Scientist: The target is an SRPBCC family protein from Brevibacterium, with this sequence: MLHQHPEPRPGESAPFHFESRWLLDAPAQAVWDAFADPAAWPRWWPGMERTVAPASGTGDGSGARVDLTVRSPLLPGPPAGALRLSLRIVEAAPPRRARVAVRGDLRGHGLWLAHEAGGITRVDIVWCVVTARPLLRLLRPLSGLSHRTVMRGGARGLARELSTRTRR

The starting design is a 69-residue minibinder: LAFLVESFRDLRELIDAFRRAERIYRRMLKSGKYSPELRREFRAYLRSFARFVRDEIEEFIRALRAASS

Where do they meet?

Colleague: The binder's first helix lies against target P141, L142 and L145, while its D10 and E13 pair with target R152 and R148. Its second helix covers target L135, L139 and the loop from P73 to P76. Throughout, residues numbered above 69 are the target's, and the rest are the binder's. All structures and binding effects here are computed rather than measured.

Scientist: What does changing A to G at position 17, Y to M at position 45 and S to N at position 48 do to binding?

Colleague: It strengthens predicted binding, and this mutant becomes the working design. Flexible M45 gives up tyrosine's hydrogen bond to the target L74 backbone but still rests against L74, L75, P76 and L139. N48 reaches P73, which serine only grazed. G17 has less contact with L142, while D10 gains a salt bridge to R156 and E13 to R152. No single mutation can take the credit.

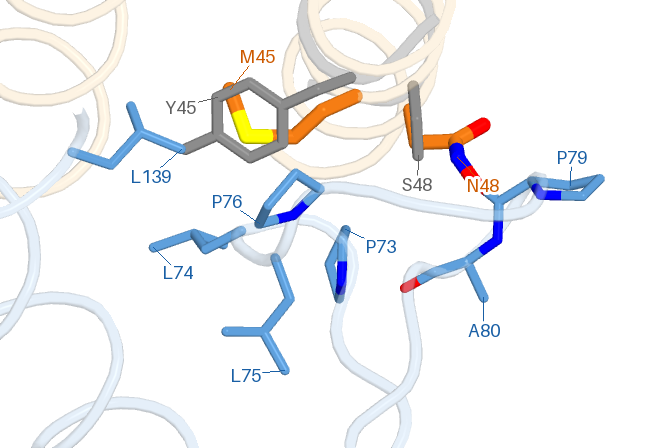
Y to M at position 45 and S to N at position 48, with old side chains gray, new ones orange, and target residues including P73, L74 and L139 blue. Only one of the repeated predictions is pictured each time, with dashes for its possible hydrogen bonds; the discussion ignores those that don't recur across predictions.

Scientist: How would binding shift with G to F at position 17, I to Y at position 24 and M to V at position 45?

Colleague: It would likely weaken greatly. No reliable binding arrangement emerges, so the new contacts are unknown. G17 sits close to target L142 and L145, where a phenyl ring may not fit.

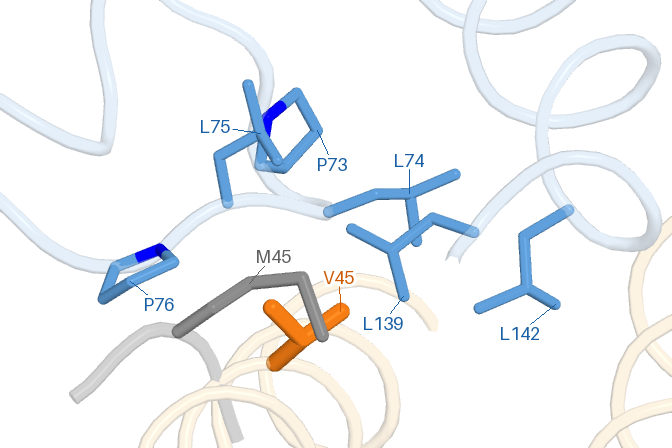
M to V at position 45, with target L74, L75, P76 and L139.

Scientist: With D to W at position 10, G to L at position 17 and E to S at position 41, is the binder stronger or weaker?

Colleague: Much weaker, by prediction, and its placement is uncertain. Tryptophan cannot keep D10's salt bridges to target R152 and R156, and L17 may crowd the target helix, but neither explanation is established.

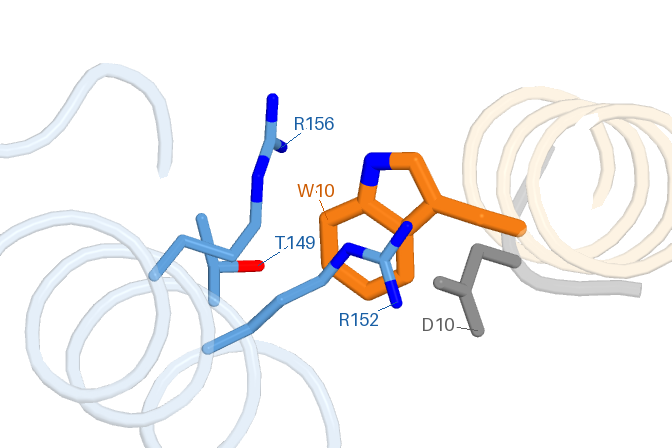
D to W at position 10, with target T149, R152 and R156.

Scientist: What happens with Y to D at position 34, L to M at position 38 and F to H at position 49?

Colleague: Predicted binding weakens. In the binder's loop, D34 loses tyrosine's contact with target L138. M38 keeps L135 but lets go of P134. H49 still meets L74 and adds a backbone-to-backbone hydrogen bond with P73, which apparently cannot offset the thinner nonpolar cover.

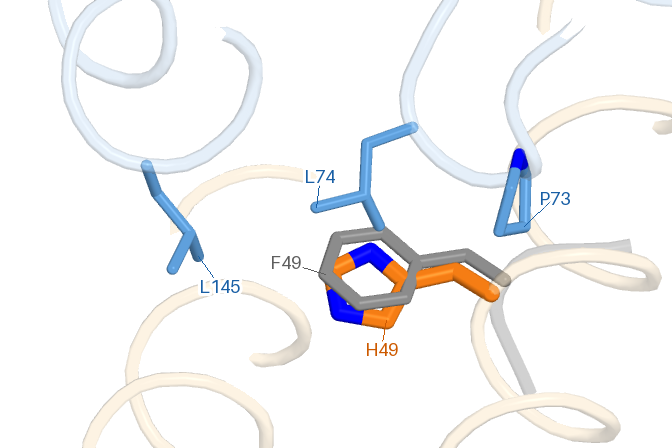
F to H at position 49, with target P73, L74 and L145.

Scientist: How would binding respond to I to Y at position 24, M to I at position 28 and M to F at position 45?

Colleague: It would probably fall sharply. Y24 adds a hydrogen bond to the target L138 backbone, I28 retains L138, and F45 trades P76 for L142. However, E13 loses its salt bridges to R148 and R152, so the rings may disturb the fit farther along the helix.

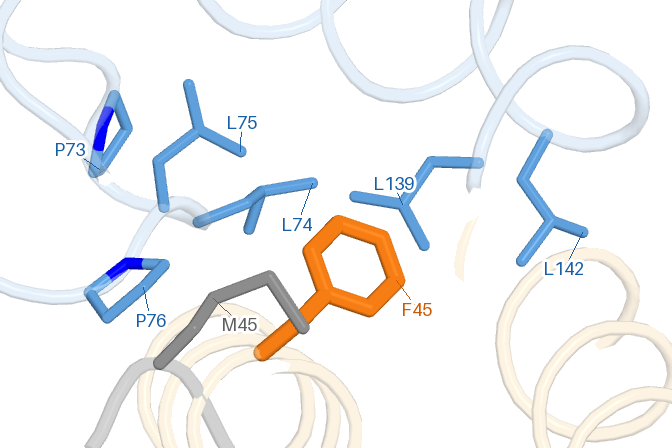
M to F at position 45, with target L74, L75, L139 and L142.

Scientist: Stronger or weaker with D to Y at position 10, E to N at position 41 and F to R at position 42?

Colleague: Far weaker in the model, and the binder moves. Y10 lies against target T149 and R152 without salt bridges, and N41 loses G77. R42 abandons phenylalanine's contacts with L135, L138 and L139, plausibly because a charge is poorly suited to those leucines.

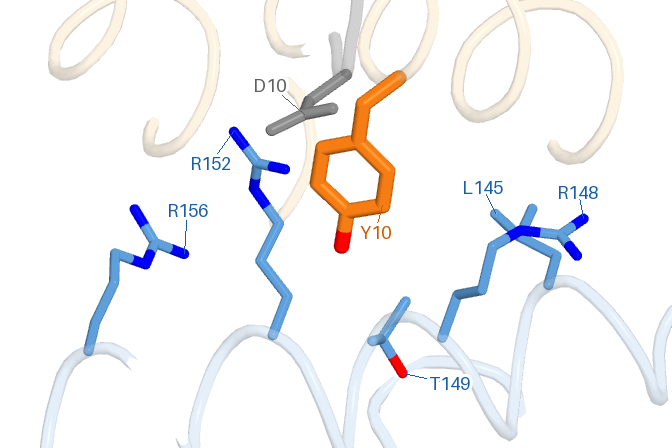
D to Y at position 10, with target T149, R152 and R156.

Scientist: What do R to E at position 20, E to Q at position 22 and F to V at position 49 do?

Colleague: They greatly weaken predicted binding. Glutamate cannot donate R20's hydrogen bond to the target P141 backbone, and it also loses L142. The smaller V49 still touches L74, but M45 no longer does. Position 22 has no lasting target contact either way, so the other mutations are likelier causes.

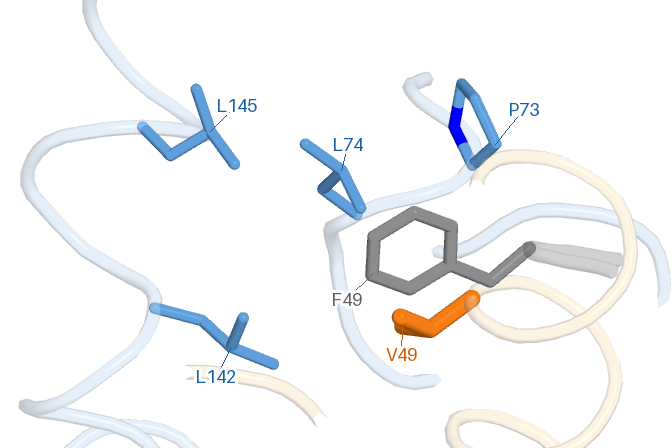
F to V at position 49, with target P73, L74, L142 and L145.

Scientist: How would binding change with G to W at position 17, I to R at position 24 and M to F at position 45?

Colleague: It would likely drop steeply. W17 spreads across target residues L142 to L145, R24 hydrogen bonds to the L138 backbone, and F45 keeps methionine's partners. Yet the salt bridges from D10 to R156 and E13 to R152 disappear. Tryptophan may act as a wedge, gaining local contact at the expense of the wider fit.

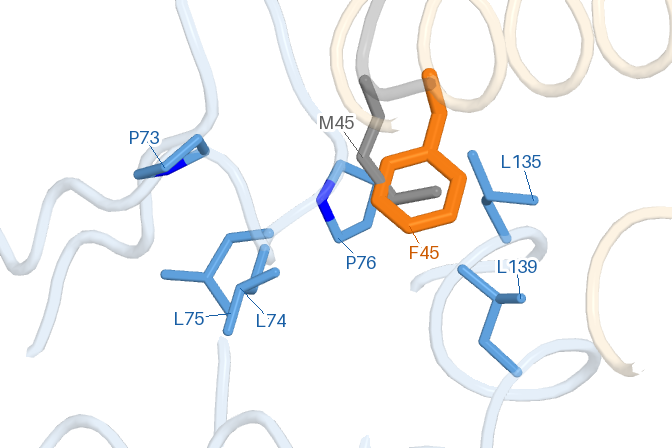
M to F at position 45, with target L74, L75, P76 and L139.

Scientist: Would you call the binder stronger or weaker after E to Y at position 13, G to L at position 17 and F to Q at position 42?

Colleague: Much weaker, as predicted without any dependable structure for the complex. The mutant removes the charge that paired with target R148 and R152, fills the space beside L142, and brings a polar group toward L135. Any of these could contribute.

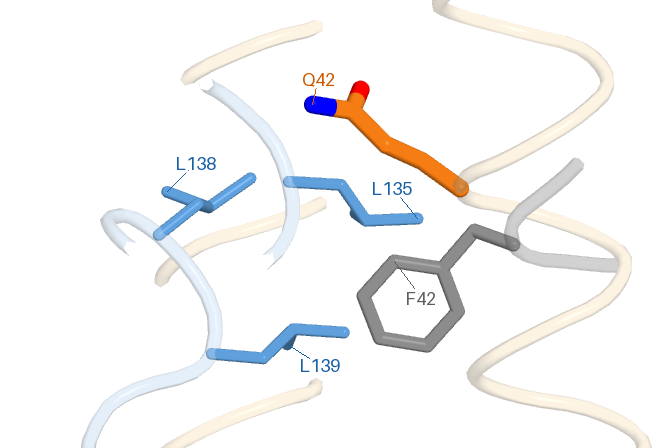
F to Q at position 42, with target L135, L138 and L139.

Scientist: What is the effect of D to Y at position 10, with F to L at positions 42 and 52?

Colleague: Modelled binding weakens greatly. Y10 hydrogen bonds to target T149, but L42 leaves the leucine patch and L52 only brushes P73, L74 and T149. The binder shifts, and R20 loses its bond to P141. The ring at 52 may help hold it in place.

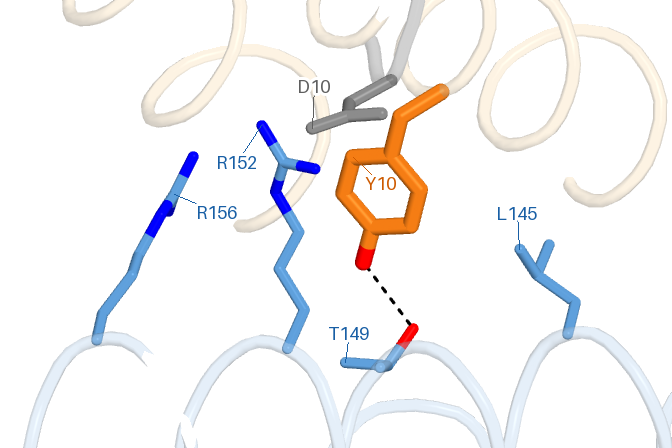
D to Y at position 10, with target L145, T149, R152 and R156.

Scientist: Where would binding go with E to I at position 13, G to L at position 17 and Y to I at position 34?

Colleague: Probably far down, though the complex is too uncertain to read contacts from. Isoleucine cannot replace E13's pairing with target R148 and R152, and position 17 again carries extra bulk.

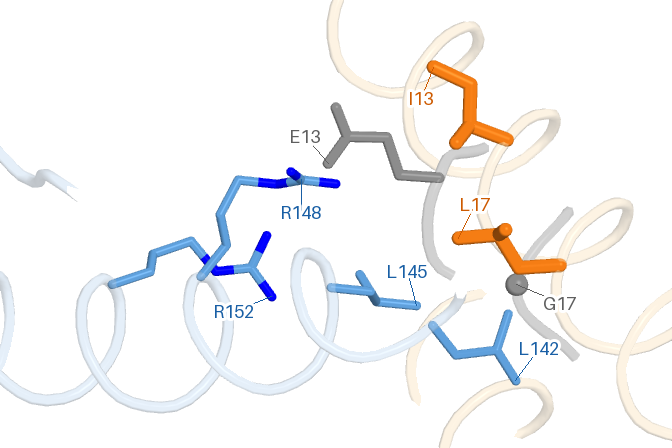
G to L at position 17 and E to I at position 13, with target L142, L145, R148 and R152.

Scientist: Is it stronger or weaker with E to D at position 13, L to I at position 14 and E to L at position 41?

Colleague: Far weaker, by prediction. The shorter D13 scarcely reaches target R148, I14 touches L145 and R148, and L41 moves from G77 to P76. The binder repositions, losing the links from D10 to R156 and R20 to the P141 backbone. The contacts don't reveal which mutation drives that.

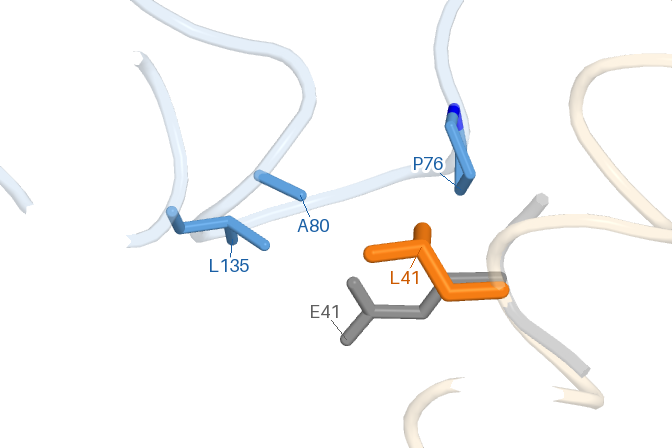
E to L at position 41, with the old binder overlaid on the new pose beside target P76, A80 and L135.

Scientist: What do D to T at position 10, G to R at position 17 and R to K at position 20 do to binding?

Colleague: They are predicted to weaken it severely, leaving no trustworthy placement. Removing an acid and adding an arginine near target R148 and R152 could bring repulsion as well as crowding.

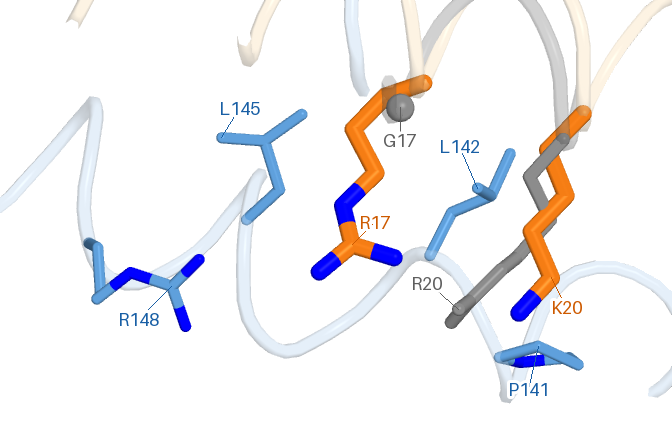
G to R at position 17 and R to K at position 20, with target P141, L142, L145 and R148.

Scientist: How would binding shift with G to L at position 17, R to Y at position 20 and F to L at position 42?

Colleague: It would likely be much weaker. L17 now meets target P141, L142 and L145, Y20 bonds to the backbone of L138 instead of P141, and L42 retains only L135. The same salt bridges vanish as with W17, supporting the idea that bulk here pries the helix from the arginines.

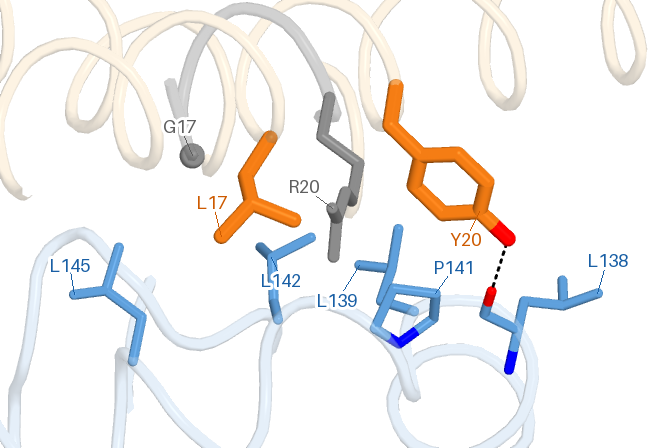
R to Y at position 20 and G to L at position 17, with target L138, P141, L142 and L145.

Scientist: Stronger or weaker after I to Y at position 24, Y to L at position 34 and F to A at position 52?

Colleague: Much weaker in the prediction. Y24 bonds to the target L138 backbone, but L34 loses L138, and A52 loses P73, L74 and T149. The binder also shifts, suggesting that the removed rings help anchor opposite ends of the interface.

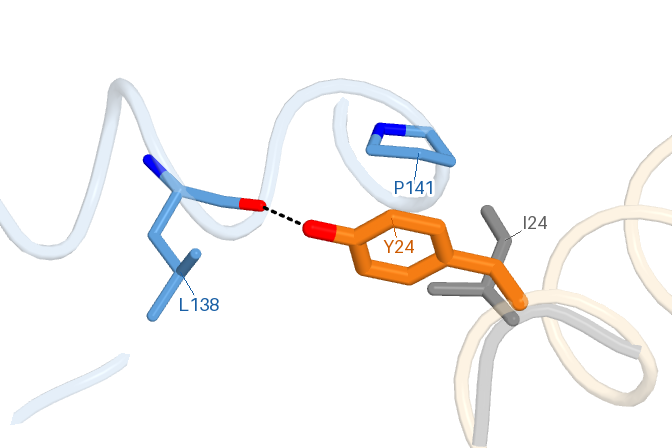
I to Y at position 24, with the old binder overlaid on the new pose beside target L138 and P141.

Scientist: What comes of L to W at position 14, M to W at position 28 and F to A at position 49?

Colleague: Computed binding falls steeply. W14 adds target P73 and L142 to its L145 contact, and W28 keeps L138, but A49 hardly reaches L74. D10 parts from R156 and E13 from R152. Bulk on the first helix seems a poor substitute for the ring on the second.

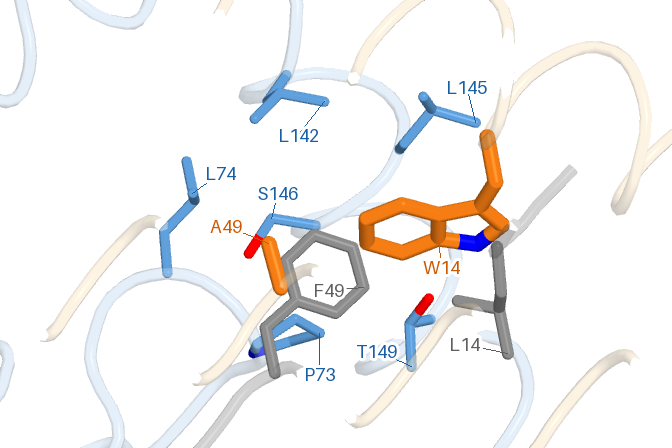
L to W at position 14 and F to A at position 49, with target P73, L74, L142 and L145.

Scientist: How would binding respond to D to F at position 10, E to D at position 13 and F to A at position 42?

Colleague: It would probably strengthen, and this mutant becomes the working design. F10 rests on target T149 and R152, and an aromatic face can suit arginine's flat charged group. D13 keeps the R148 salt bridge, while binder E6 and E56 take over pairing with R152. A42 only grazes L135, but A21 gains L142. So D10, E13 and F42 are not essential, although earlier mutants replacing them fare badly. Their accompanying mutations, or the particular replacements, may explain the difference.

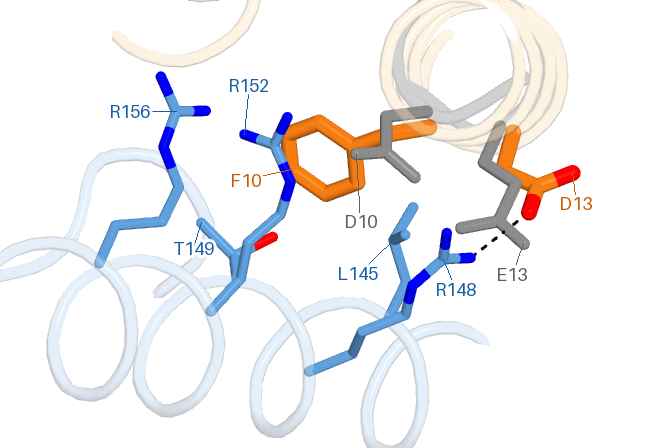
D to F at position 10 and E to D at position 13, with target R148, T149 and R152.

Scientist: Would S to Q at position 7, R to E at position 20 and M to A at position 28 make that design stronger or weaker?

Colleague: Weaker, by prediction. Q7, like serine, only skims target R152. E20 loses P141, A28 gives up most of methionine's contact with L135 and L138, and A21 leaves L142. Reduced nonpolar packing is a plausible cause.

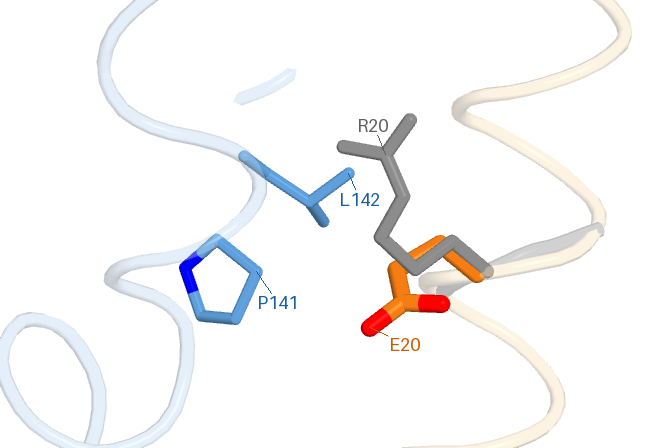
R to E at position 20, with target P141 and L142.

Scientist: Which design comes out best overall?

Colleague: The strongest predicted binder carries A to G at position 17, Y to M at position 45 and S to N at position 48, followed by D to F at position 10, E to D at position 13 and F to A at position 42.

Its sequence is: LAFLVESFRFLRDLIDGFRRAERIYRRMLKSGKYSPELRREARAMLRNFARFVRDEIEEFIRALRAASS

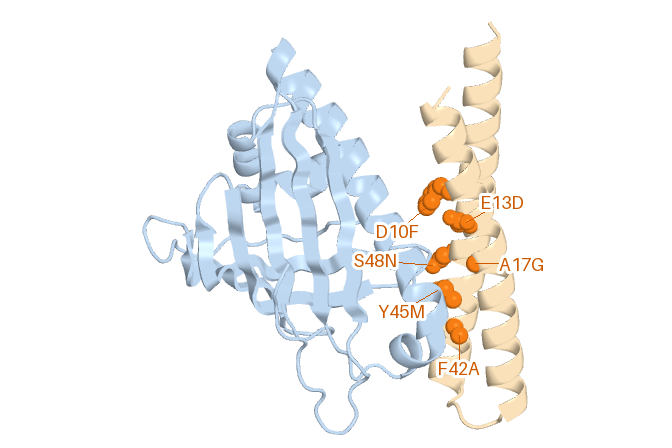
The whole final complex, with the target pale blue, the binder pale orange, and side chains that differ from the start as orange spheres.

Scientist: What does this target want from a binder?

Colleague: The predictions favor a close nonpolar fit bordered by acids. Binder M45, F49 and F52 cover the target loop around L74, with N48 against P73. Binder I24, M28, Y34 and L38 cover the patch around L135 and L138, while L14, A21 and the long R20 lie along P141, L142 and L145. At the target's arginines, the favored arrangement is aromatic F10 surrounded by negative charges: D13 for R148, E6 and E56 for R152, and E59 for R156.

They also favor keeping position 17 tiny, and they tolerate alanine at 42. Because the mutations come in groups, each preference is an inference. The changes to avoid appear to be bulk at 17, tyrosine or arginine at 24, glutamate at 20, and replacing the aromatic residues at 34, 49 and 52.